Client: The target is the bacterial ATP synthase epsilon chain: MLTLEIVTPEGKAYTKEVEDVVLPTAEGEIDILPGHQPLITVIEAGEVQAGTGSGREFLAVDKGFARVLGDAVSVLTEGAIDVAEIDLSQVEEAQKRAEEALERAKNEKMDPAEIEKLEAVARFAIAQQLVKKRR

The starting nanobody, numbered sequentially, is: QVQLVESGGGLVQAGGSLRLSCAASRSISRIEIMGWYRQAPGKQRELVADIMKDGDTYYADSVKGRFTIARDNAKNTAYLQMNSLKPEDTAVYYCNALVFSSSAQNLWGQGTQVTVSS

Where does it sit?

Consultant: It lies across the target's helices, roughly Q90 to Q128, and reaches loop residues including E10, D62 and E78. All structures and outcomes here are computed, so real binding may differ.

Client: For the first trial, what is the expected effect of Y58H with N96Q?

Consultant: Binding is likely greatly impaired. In the starting nanobody, CDR2's Y58 rests against the target's R104, and CDR3's N96 hydrogen bonds to the target's R97. The variant cannot be placed reliably, and either substitution could be responsible. The start remains the running best.

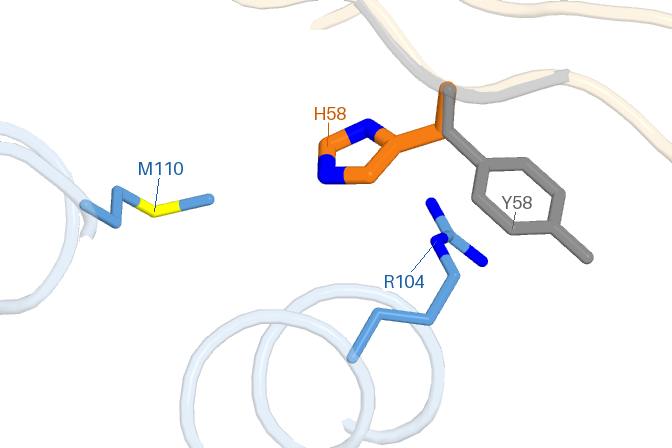
Y58H laid onto the earlier pose near target R104 and M110, with the old side chain gray, the new orange and target residues blue. Here and below, any dashes link polar atoms that lie close in one sampled model; the text follows the consensus of the predictions, so the two can differ.

Client: Are S101I and N106I, both in CDR3, tolerated together?

Consultant: No, predicted affinity falls sharply. S101 only grazes the target, while N106 lies against its E93, A94 and R97. Isoleucine may suit these charged surroundings poorly, but no dependable pose emerges to show it.

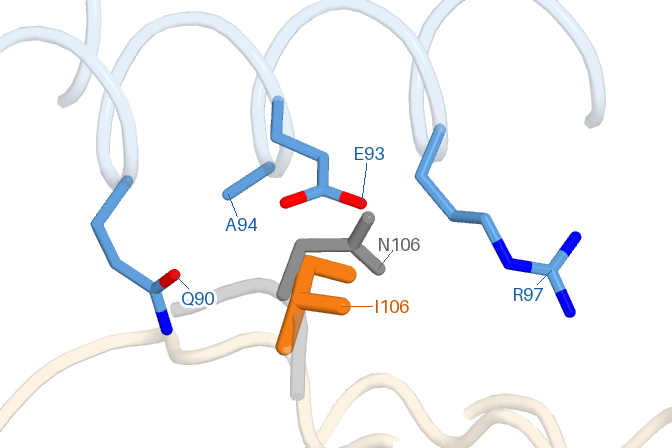
N106I beside target Q90, E93, A94 and R97.

Client: Are R30P and D50F likely to reinforce the interaction?

Consultant: No, they likely undermine it severely. R30 in CDR1 forms salt bridges with the target's E10 and E78, and D50 in CDR2 with its R97 and R104. Both charges disappear, and the variant's position becomes uncertain.

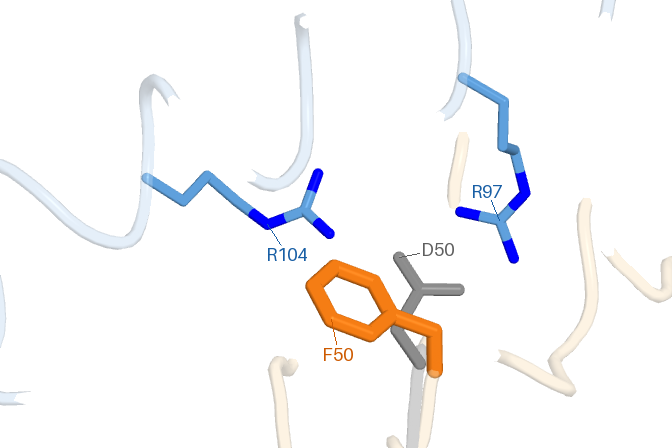
D50F laid onto the earlier pose near target R97 and R104.

Client: What is expected of R30N with I33L, both in CDR1?

Consultant: Likely much weaker binding than the running best, with no trustworthy pose. Asparagine cannot make R30's salt bridges, and leucine reshapes the side chain touching the target's R97 and L118. Their effects cannot be separated.

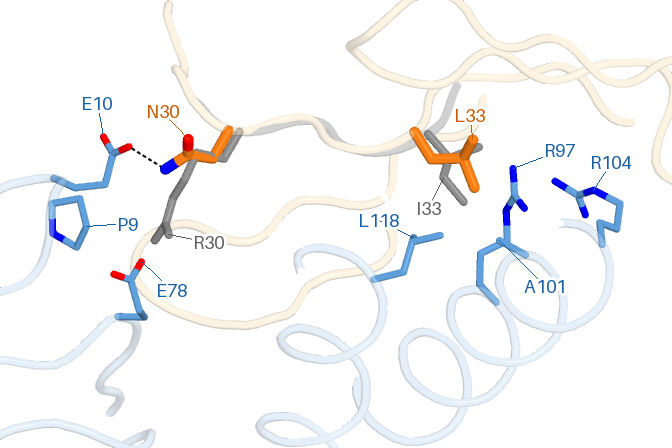
R30N and I33L with target P9, E10, E78, R97 and L118.

Client: Is D56T with L98I tolerated?

Consultant: No, affinity is predicted to drop. In CDR2, T56 meets the target's M110, which aspartate only brushed. In CDR3, I98 keeps leucine's contacts with target A94 and R97 but loses A98 and V121. Branching nearer the backbone may fill that hydrophobic patch less well, though neither substitution is isolated.

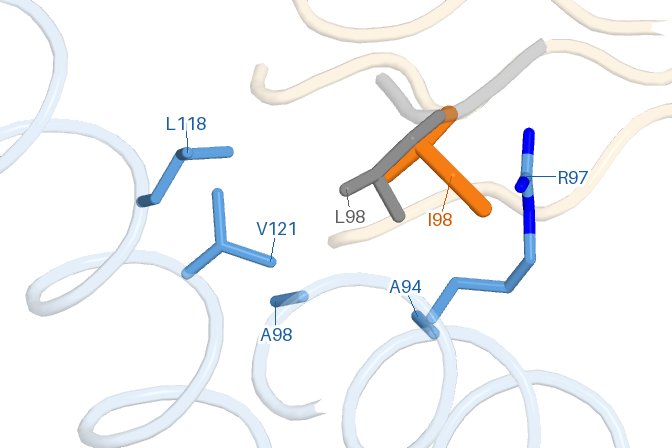
L98I among target A94, R97, A98, L118 and V121.

Client: Does S101Y alone strengthen the interaction?

Consultant: No, it likely weakens it. The ring leans on the target's E10, which serine scarcely reached, but the nanobody's R30 loses target P9 and its M52 loses target E114. The added bulk may shift the fit.

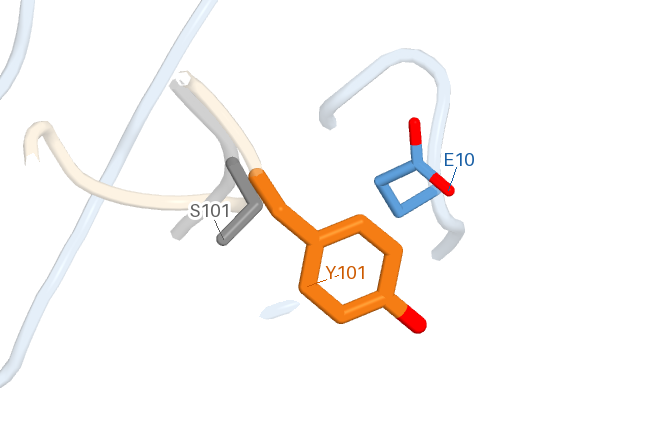
S101Y beside target E10.

Client: How should D50G compare with the running best?

Consultant: It is likely far weaker. Glycine removes the carboxylate bridging the target's R97 and R104, and no reliable pose remains. As a lone substitution, it suggests that this charge pairing anchors the interface, although glycine might also loosen the nanobody's backbone.

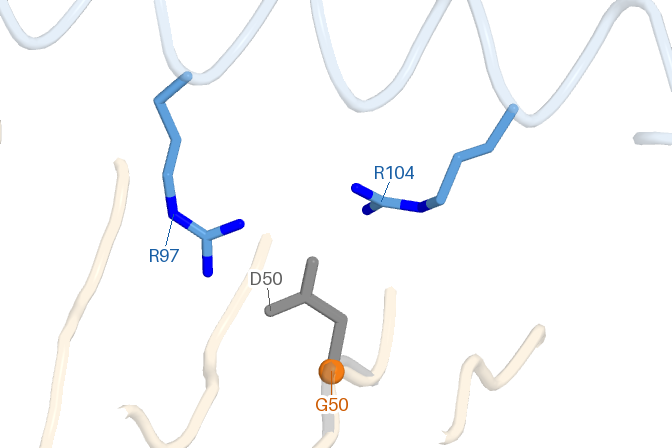
D50G laid onto the earlier pose near target R97 and R104.

Client: Is D56Q tolerated?

Consultant: Yes, with predicted affinity about unchanged. Aspartate skims the target's K109, M110 and D111, while glutamine settles against M110. Neither the old charge nor the new contact seems decisive, so the start stays the running best.

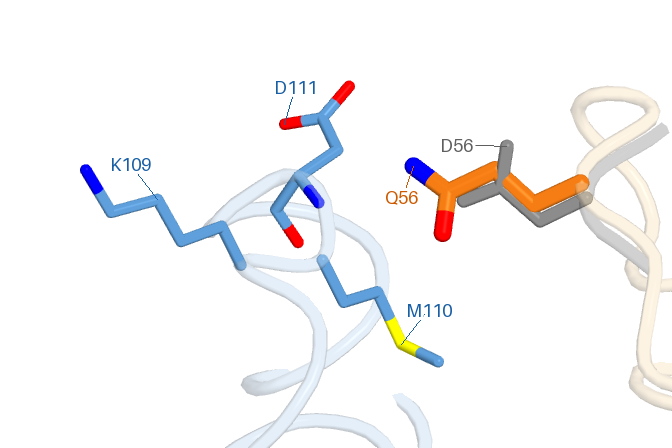
D56Q near target K109, M110 and D111.

Client: Is D56S with F100Y likely to reinforce binding?

Consultant: Yes, likely so. S56 hardly reaches the target's M110. In CDR3, Y100 keeps phenylalanine's contacts with target E78, A120, V121 and F124, adds G79, and hydrogen bonds to D62. The nanobody's S103 loses its bond to target Q128 but touches I81.

A ring with a hydroxyl plausibly suits a hydrophobic pocket with an acidic rim, but the credit belongs to the pair. Both carry forward into the new running best.

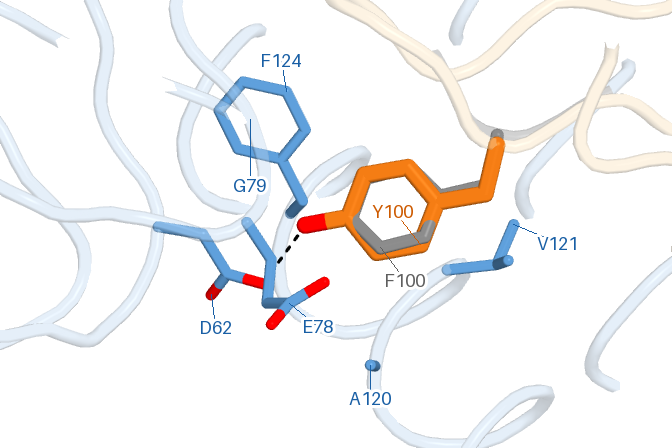
F100Y among target D62, E78, G79, A120, V121 and F124.

Client: What is expected of Y58L on that design?

Consultant: Binding is likely greatly impaired. Leucine still touches the target's R104. Elsewhere, the nanobody's I33 loses contact with target R97, while its N106 gains a hydrogen bond there. These shifts hardly explain so large a drop; perhaps tyrosine's flat ring supports arginine better.

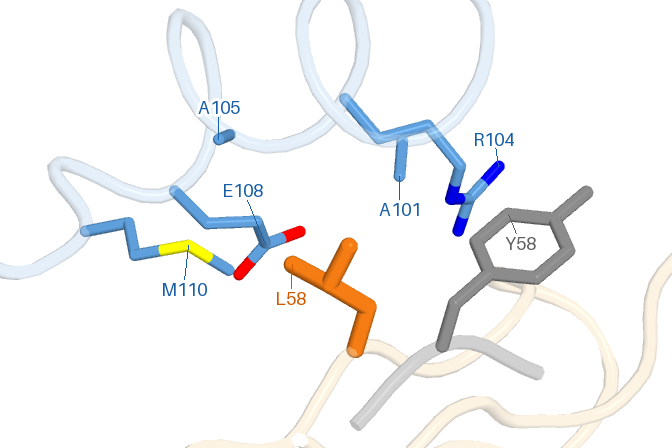
Y58L near target A101, R104, E108 and M110.

Client: Is S101K tolerated?

Consultant: No, predicted affinity declines. Serine sits at the fringe of the target's E10, E78 and G79; lysine only grazes E10 and forms no salt bridge. The contacts explain little, but together with tyrosine's result, this suggests a preference for a small residue.

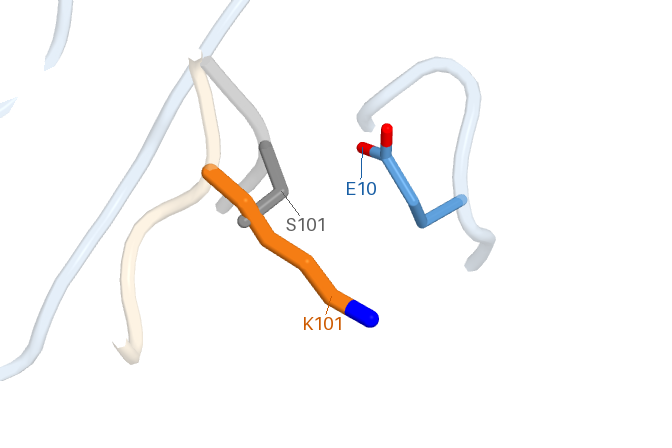
S101K beside target E10.

Client: Does D54F in CDR2 reinforce the interaction?

Consultant: Yes, it likely does. Aspartate lay against the target's D111 and E114, acid against acid. Phenylalanine covers A113 and E114, and its backbone hydrogen bonds to E114, as do the nanobody's G55 backbone and S56. S103 also regains target Q128.

Removing the repulsion probably lets the loop settle around the glutamate. D54F joins D56S and F100Y in the running best.

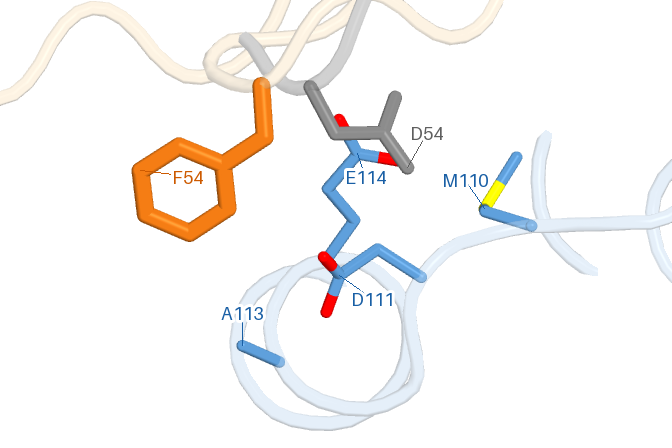
D54F near target M110, D111, A113 and E114.

Client: What is the expected outcome of N106Q?

Consultant: Likely weaker binding than the running best. Glutamine still lies against the target's E93, A94 and R97, but asparagine's hydrogen bond to E93 and backbone bond to Q90 are gone. The extra methylene probably spoils the geometry.

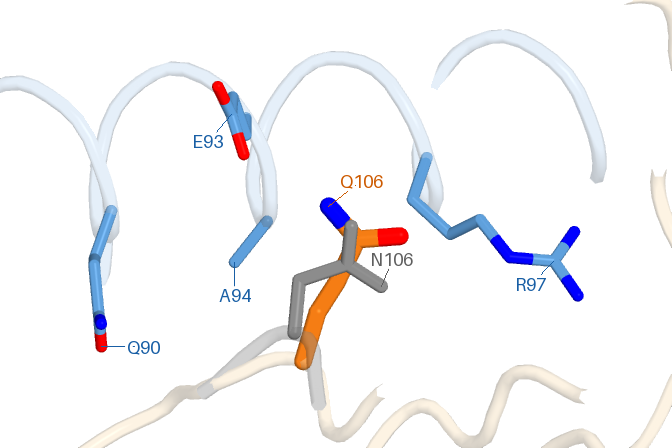
N106Q beside target Q90, E93, A94 and R97.

Client: Is S102R in CDR3 tolerated?

Consultant: Yes, predicted affinity holds about level. The backbone hydrogen bond to the backbone of target A80 persists, and arginine adds a salt bridge to E85. An exposed charge pair may gain little over contact with water. The substitution is not kept.

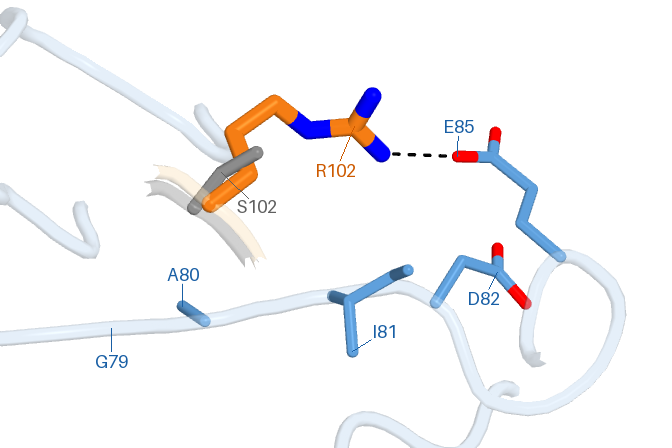
S102R near target A80, I81, D82 and E85.

Client: Would F54D with L98G reinforce binding?

Consultant: No, they likely undermine it badly, leaving the pose uncertain. F54D restores the acid beside the target's E114, and L98G removes the side chain covering its A94, R97, A98 and V121. The previous running best had a pose with D54, so losing leucine probably causes the additional damage.

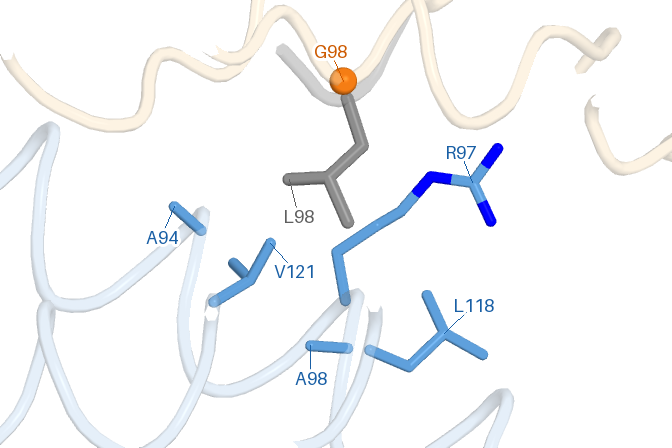
L98G laid onto the earlier pose near target A94, R97, A98 and V121.

Client: How should K53I in CDR2 fare?

Consultant: It is likely comparable to the running best, which stays unchanged. Lysine only brushes the target's E114, whereas isoleucine rests against K117. Exchanging charge for a hydrophobic contact seems to matter little here.

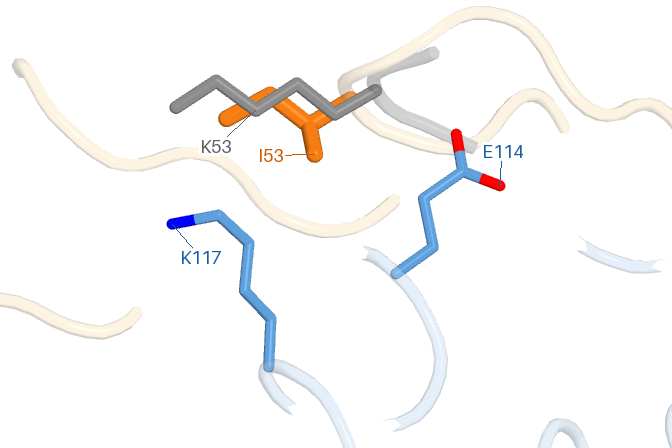
K53I near target E114 and K117.

Client: Is S102Y tolerated?

Consultant: Yes, with little change in predicted affinity, and it is not kept. The ring reaches the target's E10 and A13, while the backbone bond to A80 survives. As with arginine, this suggests that position 102 contributes mainly through its backbone.

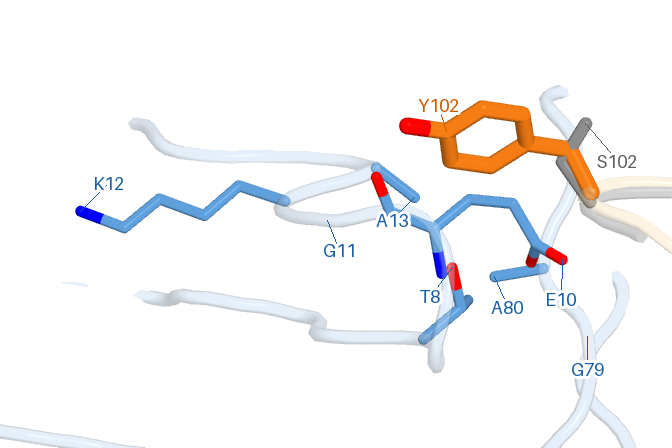
S102Y near target E10, A13 and A80.

Client: Is L107T in CDR3 likely to reinforce the interaction?

Consultant: No, it likely undermines it. Leucine has only marginal contact with the target's Q90, and threonine has no consistent contact. The nanobody's N106 loses its backbone bond to Q90, and its R30 loses target P9, so leucine may help indirectly by shaping the loop.

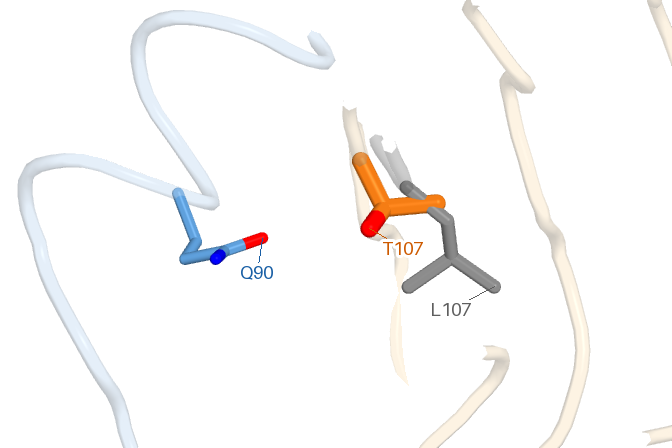
L107T near target Q90.

Client: Which design is best overall?

Consultant: The one carrying D54F, D56S and F100Y. It is predicted to bind far better than the start, and its modelled interface is confident: QVQLVESGGGLVQAGGSLRLSCAASRSISRIEIMGWYRQAPGKQRELVADIMKFGSTYYADSVKGRFTIARDNAKNTAYLQMNSLKPEDTAVYYCNALVYSSSAQNLWGQGTQVTVSS

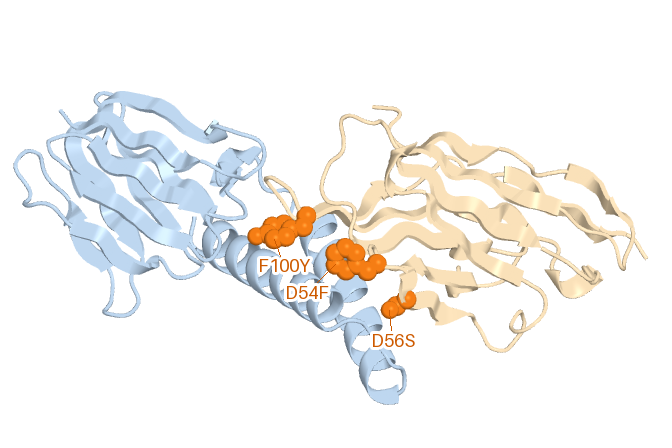
The final complex, with the target pale blue, the nanobody pale orange and the side chains that differ from the start as orange spheres.

Client: What does this target want from a binder?

Consultant: The predictions favor matched charges around a hydrophobic center. On the nanobody, that means an acid at 50 for the target's R97 and R104, tyrosine at 58 against R104, and leucine at 98 over A94, A98 and V121. Arginine at 30 pairs with target E10 and E78, though it is never changed alone.

They also favor phenylalanine at 54 beside target E114, and tyrosine at 100 reaching target D62, the latter seen only together with serine at 56. The nanobody does best keeping asparagine at 106, serine at 101 and leucine at 107, while 53, 56 and 102 appear more permissive.

They disfavor an acid facing the target's D111 and E114, bulk at nanobody position 101, and stripping the side chains at 50 or 98. An extra contact alone does not ensure better predicted binding.